Student: The target is the flagellar protein FlgN from Arcobacteraceae, and the binder is a nanobody.

Target: MVDDILNSMNEEIKSLKEAIIQDITDIKLGKNEELFKRNEAKHNIINEIMQKKVDLNNELAKLIQANFDVNIYREKVDLLEENLKELYELNKKLANIVLPIQQMYKGLVEEVTQKAGGQIFDIKA

Starting nanobody: EVQLVESGGGVVQPGGSLRLSCAASGFTIRKNVMYWYRQAAGIERELIASILSGWSTFYVDSVKGRFTISRDNSENTMYLQMNSLRAEDTGLYYCATSGGGGPPAEKVWGQGTLVTVSS

Here is the predicted structure of the unmutated complex.
Amino acid sequence: MVDDILNSMNEEIKSLKEAIIQDITDIKLGKNEELFKRNEAKHNIINEIMQKKVDLNNELAKLIQANFDVNIYREKVDLLEENLKELYELNKKLANIVLPIQQMYKGLVEEVTQKAGGQIFDIKA
Amino acid sequence: EVQLVESGGGVVQPGGSLRLSCAASGFTIRKNVMYWYRQAAGIERELIASILSGWSTFYVDSVKGRFTISRDNSENTMYLQMNSLRAEDTGLYYCATSGGGGPPAEKVWGQGTLVTVSS
Repeated sequence: MVDDILNSMNEEIKSLKEAIIQDITDIKLGKNEELFKRNEAKHNIINEIMQKKVDLNNELAKLIQANFDVNIYREKVDLLEENLKELYELNKKLANIVLPIQQMYKGLVEEVTQKAGGQIFDIKA
Repeated sequence: EVQLVESGGGVVQPGGSLRLSCAASGFTIRKNVMYWYRQAAGIERELIASILSGWSTFYVDSVKGRFTISRDNSENTMYLQMNSLRAEDTGLYYCATSGGGGPPAEKVWGQGTLVTVSS
């Protein structure tokens, strides 16, 4: 159901925004190791959002092929786009903070920082 | 009055590219689902692509990877970039938007622009 997919995606984006805000807070308090503990949960949420994008596209394609007026979902699609923009900006803020930390520890923890910085927004458009 | 005017059609060799435009008036493309259809001779119009938002675009399998739908909200114009064109892509290309209602929804159509892919 398109509505259920949209609502679930928006809730998952909200959860991811909260996790990124906590990451930023932890860095400011000097608790940098806490970020790495949340990486798996964030990756799982991102993977779920990406799968739901596929599911959404499939459901909308079925409705379009059935000649259904999908414009009735316009408001919820606009909300999804706005939430994704906010998520992107939050992730950019986190990446800017993490990059100087990565450079500081580069010789000691290179594998971990590769996983933290590169994957959150690798969503195929 | 809602109007759609397609342009950019022409004759092109296989493997070539064309960019179609759909100029809209009487409504805002940002707030409406927009479609591209094509029609080969003697066949019903077929949906080939649609755009609900910059995030939500759809393509039929036969054009995926070759065609890209996009829009320019400031010009109230939708585009279809067609690459790696094949003879079977020949036909009249129409843009459309929903005119409202439930299933089946009526559509508002443009007049079409002809694309011919031939050696």

Where do they meet?

Tutor: Along FlgN's helices from Lys53 to Leu84, including a loop at Asn67 to Asp69. Numbering is sequential along each chain, with no antibody scheme. All structures and binding changes here are computed, not measured.

Student: What does Leu52Ile/Phe58Gly do in the nanobody's CDR2?

Tutor: It is predicted to destabilize the complex. Leu52 lay against FlgN's Arg74 and Val77, and Phe58 against its Ile64. The variant has no reliable placement, so lost hydrophobic contact is only a plausible cause.

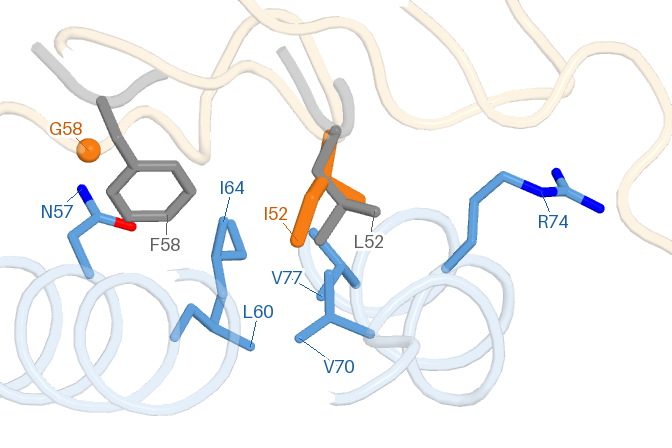
Leu52Ile/Phe58Gly near target Ile64, Arg74 and Val77, with old side chains gray, new ones orange and target residues blue. Each close-up shows one of several predicted models, with close polar atoms joined by dashes; the text follows the consensus of the predictions, so the two can differ.

Student: And Leu52Phe?

Tutor: That is predicted to bind more tightly, and becomes the parent sequence. Phe52 keeps leucine's contacts, including a backbone hydrogen bond to target Arg74, and also reaches target Leu60 and Val70. The larger ring probably fills this hydrophobic patch better.

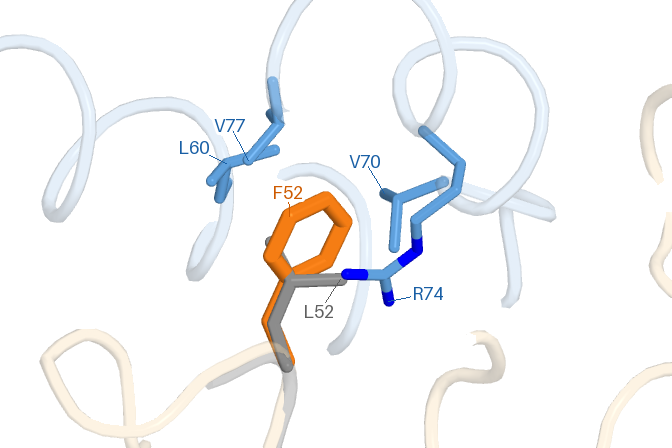
Leu52Phe among target Leu60, Val70, Arg74 and Val77, with the old binder overlaid on the new pose.

Student: What about Val33Ala/Trp55Gly?

Tutor: It is predicted to be very damaging. Val33 in CDR1 touched target Val70 and Asn71, while Trp55 in CDR2 covered target Lys53, Leu56, Asn57 and Leu80. Both mutations remove nonpolar surface, which may be why no convincing arrangement emerges.

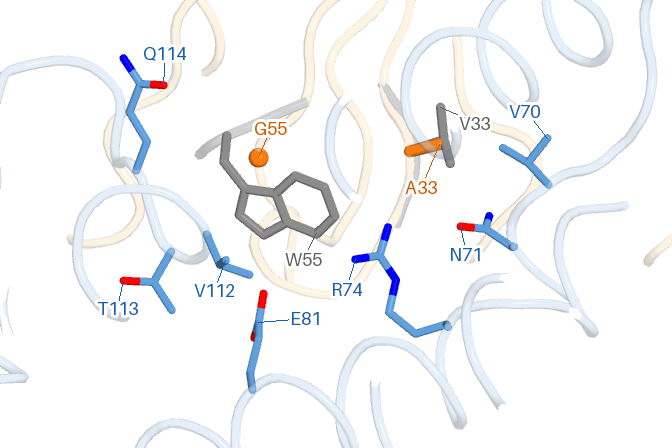
Val33Ala/Trp55Gly overlaid on the earlier pose, with target Val70, Asn71 and Glu81.

Student: How does Val33Tyr/Gly101Asp fare?

Tutor: It comes out behind in the prediction, with its placement uncertain. Tyrosine may crowd valine's spot beside target Val70. Gly101 in CDR3 only grazed target Asp69, but an aspartate there could repel it.

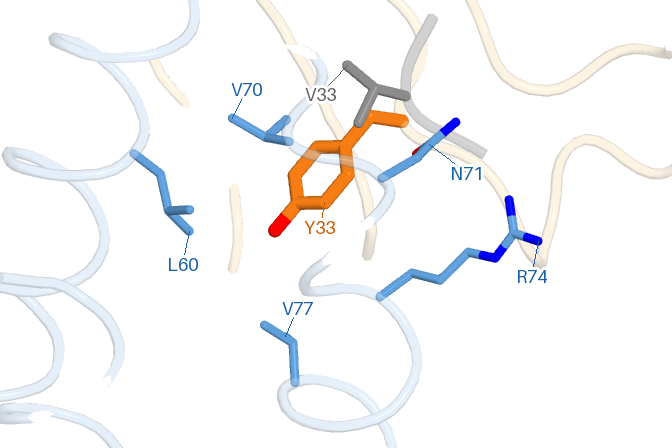
Val33Tyr near target Val70, Asn71 and Arg74.

Student: And Val33Met/Tyr35Met/Trp55Tyr/Ser98Asn?

Tutor: This is predicted to bind far more weakly. It alters the contacts of Val33 and Trp55, along with Tyr35's against target Ile64; Ser98 in CDR3 made little contact. Without a dependable structure, the blame cannot be divided.

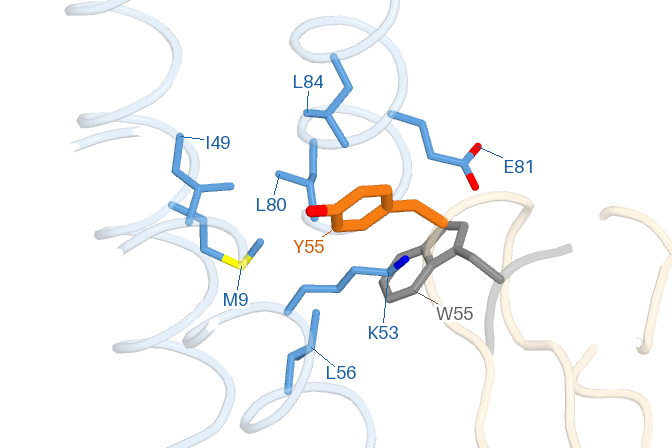
Trp55Tyr near target Lys53, Leu56, Leu80 and Glu81.

Student: What happens with Trp55Glu?

Tutor: It is predicted to destabilize the complex severely, and no clear binding mode remains. Tryptophan covered FlgN's leucines and hydrogen-bonded to its Glu81. Glutamate probably gives up that burial while bringing negative charges together.

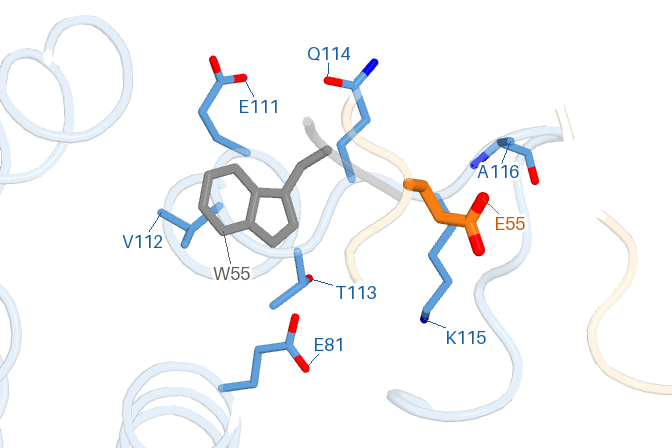
Trp55Glu overlaid on the earlier pose, near target Glu81.

Student: And Ser50Asp/Trp55Ser, both in CDR2?

Tutor: The pair is predicted to be very harmful. Ser50 sat against target Ile64, an unlikely home for a charge, and serine offers little of Trp55's broad surface. Either could matter, since the variant cannot be placed with confidence.

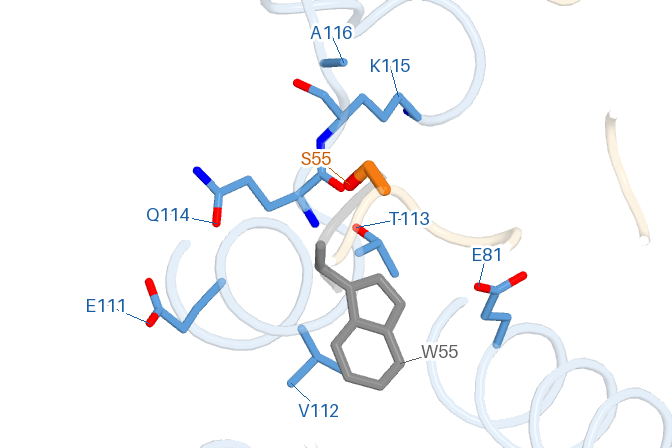
Trp55Ser overlaid on the earlier pose, near target Glu81.

Student: What does the round with Lys31Arg/Thr57Ile show?

Tutor: It is predicted to be advantageous, and both mutations join the parent sequence. Arg31 in CDR1 keeps lysine's backbone hydrogen bond to target Arg74 and adds a salt bridge to target Asp78. Position 57 in CDR2 has no consistent contact before or after, so the bridge is the likelier explanation, though it is not isolated.

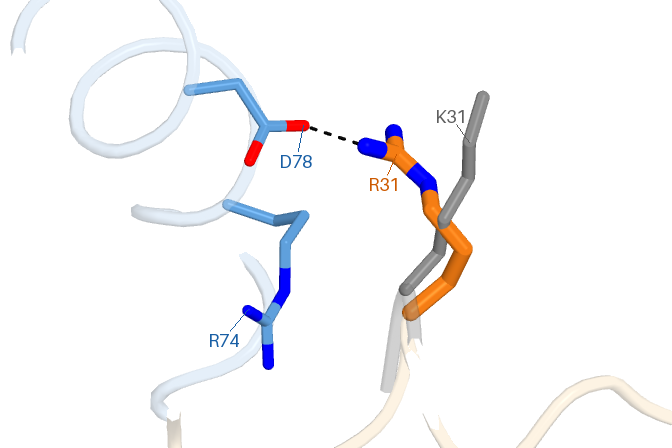
Lys31Arg beside target Arg74 and Asp78.

Student: How about Val33Ala/Ser98Met?

Tutor: That is predicted to bind more weakly. Ala33 keeps the backbone hydrogen bond to target Asn71 but loses valine's contact with target Val70. Met98 rests against target Asp69, where serine made a hydrogen bond. Either loss could contribute.

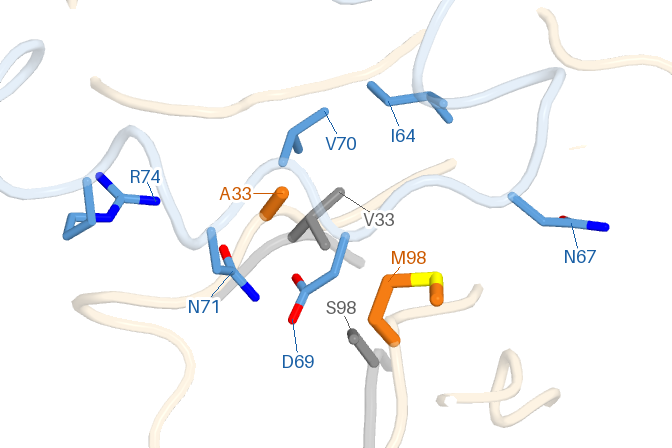
Val33Ala/Ser98Met beside target Asp69, Val70 and Asn71.

Student: And Gly101Arg?

Tutor: It is predicted to be harmful. Glycine skimmed target Asp69, and arginine merely brushes target Ile72, forming no salt bridge. These contacts do not explain the decline.

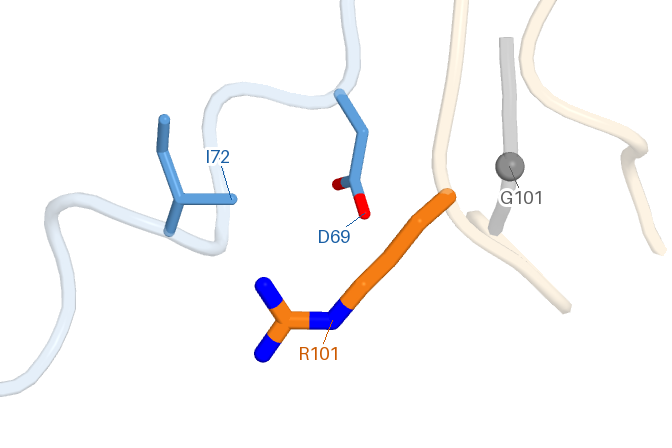
Gly101Arg near target Asp69 and Ile72.

Student: What comes of Asn32Tyr/Ser98Met?

Tutor: In the prediction, it comes out behind. Asn32 in CDR1 and Ser98 hydrogen-bonded to target Asn71 and Asp69, respectively; their replacements only lean on those residues. Binder Ala105 also loses its backbone bond to target Asn67. The added packing apparently fails to repay those bonds.

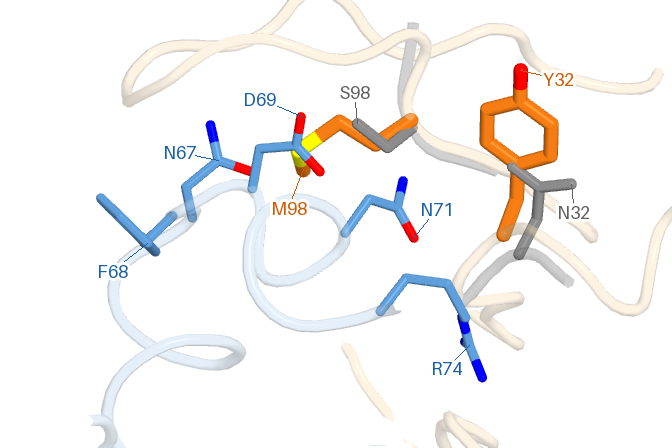
Asn32Tyr/Ser98Met near target Asn67, Asp69 and Asn71.

Student: And Asn32Tyr/Ser56Phe/Ser98Met/Ala105Ser?

Tutor: This set is predicted to stabilize the complex, and becomes the parent sequence. Ser56 in CDR2 hydrogen-bonded to target Asn57, whereas Phe56 spreads across target Leu56, Asn57, Leu60, Val77 and Leu80. Tyr32 and Met98 again trade hydrogen bonds for packing, though Met98 adds a backbone bond to target Asn71. Ser105 in CDR3 loses most of alanine's contact with FlgN's loop. Given the previous round, the difference lies with binder positions 56 and 105, most plausibly the new ring.

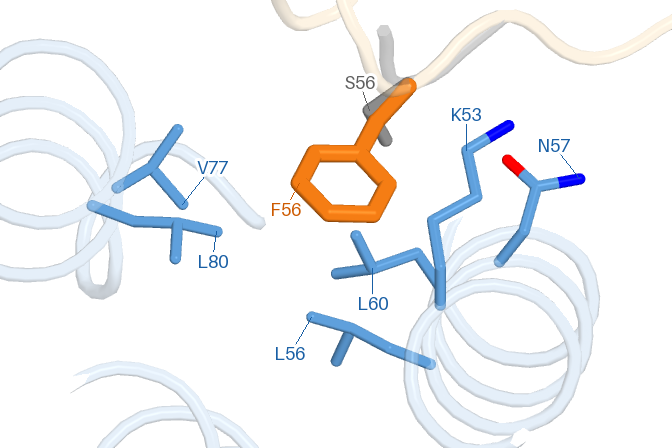
Ser56Phe among target Leu56, Leu60, Val77 and Leu80, with the old binder overlaid on the new pose.

Student: What about Tyr32Ser/Phe52Glu?

Tutor: It is predicted to be highly damaging, leaving no trustworthy pose. Tyr32 touched target Asn71, and Phe52 nestled among target Val70, Tyr73, Arg74 and Val77. Burying a carboxylate there is probably costly despite the nearby arginine, although losing tyrosine may also matter.

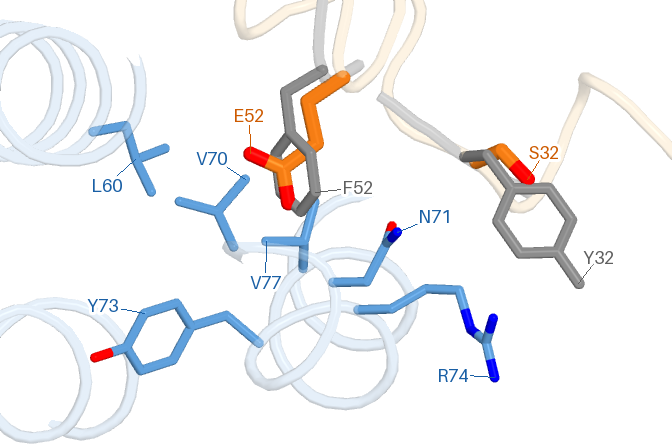
Tyr32Ser/Phe52Glu near target Val70, Asn71, Tyr73, Arg74 and Val77.

Student: And Tyr32Leu/Ser53Ile/Gly54His/Lys107Arg?

Tutor: It comes out far behind in the prediction. In CDR2, Ile53 replaces serine's hydrogen bond to target Glu81 with packing, and His54 finds no lasting partner. Leu32 hardly reaches target Asn71, while Arg107 in CDR3 preserves the bond to target Asn67. Binder Phe52 and Phe56 both lose contacts, suggesting that the extra bulk disturbs CDR2.

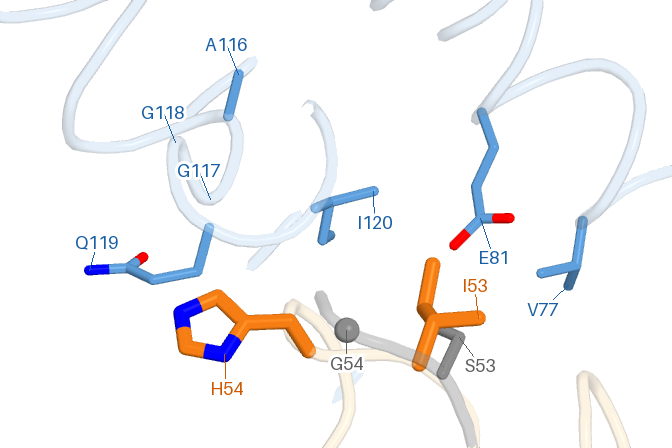
Ser53Ile/Gly54His near target Val77 and Glu81.

Student: How does Gly54Pro/Trp55Leu do?

Tutor: It is predicted to be helpful, and both mutations enter the parent sequence. In the preceding parent, Trp55 lay against target Lys53 and Leu84. Leu55 keeps the backbone hydrogen bond to that lysine and meets target Leu80, Glu81 and Leu84. Pro54, like glycine, scarcely touches the target. Leucine may fit better or proline may stiffen the loop; this round cannot separate them.

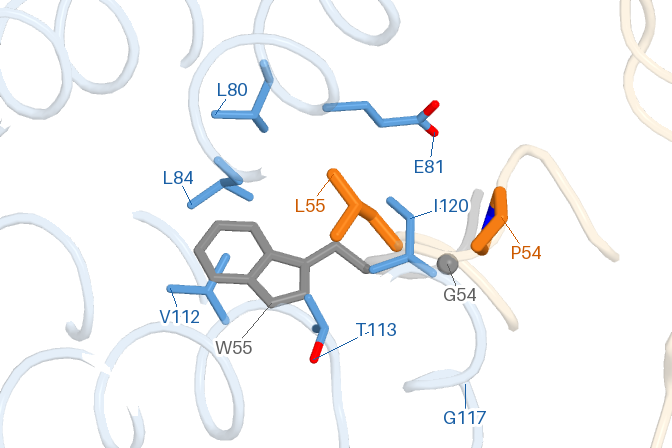
Gly54Pro/Trp55Leu beside target Leu80, Glu81 and Leu84.

Student: And Ile57Val?

Tutor: It is predicted to be tolerated, with essentially no change, so the parent sequence keeps Ile57. Neither side chain holds a steady contact with FlgN, which probably explains the indifference.

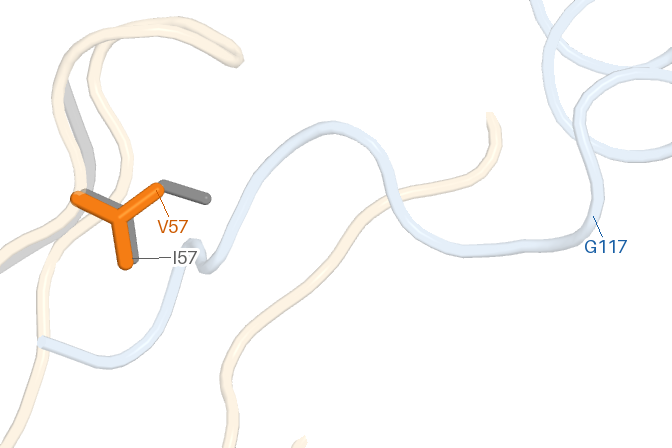
Ile57Val with target Gly117.

Student: Which design is best overall?

Tutor: The one carrying Lys31Arg/Asn32Tyr/Leu52Phe/Gly54Pro/Trp55Leu/Ser56Phe/Thr57Ile/Ser98Met/Ala105Ser. It comes out far ahead of the start in the prediction, with a confidently modelled interface.

Its sequence: EVQLVESGGGVVQPGGSLRLSCAASGFTIRRYVMYWYRQAAGIERELIASIFSPLFIFYVDSVKGRFTISRDNSENTMYLQMNSLRAEDTGLYYCATMGGGGPPSEKVWGQGTLVTVSS

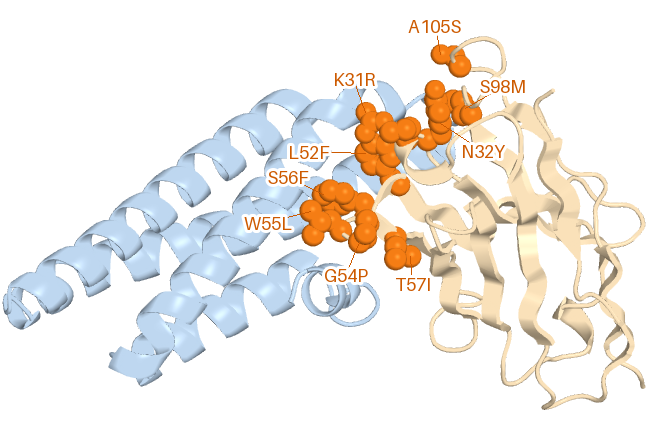
The final complex, with the target pale blue, the binder pale orange and side chains that differ from the start as orange spheres.

Student: So what does FlgN want from a binder?

Tutor: The predictions favor a hydrophobic CDR2 against its helices: Phe52 over target Val70 and Val77, Phe56 among the target's leucines, Phe58 by target Ile64, and a sizeable nonpolar residue at 55 near target Leu80 and Leu84. In CDR1, Val33 and Tyr35 extend that surface.

Around it they favor polar partners: Arg30 and Arg31 for target Asp78, Ser53 for target Glu81, and Ser105 and Lys107, which hydrogen-bond to target Asp69 and Asn67 in the final model.

They argue against glutamate at binder position 55 and arginine at 101. With less certainty, because those mutations came in combinations, they also disfavor a tiny residue at 55, an acid at 52, extra bulk at 53, and replacing Val33 or Phe58.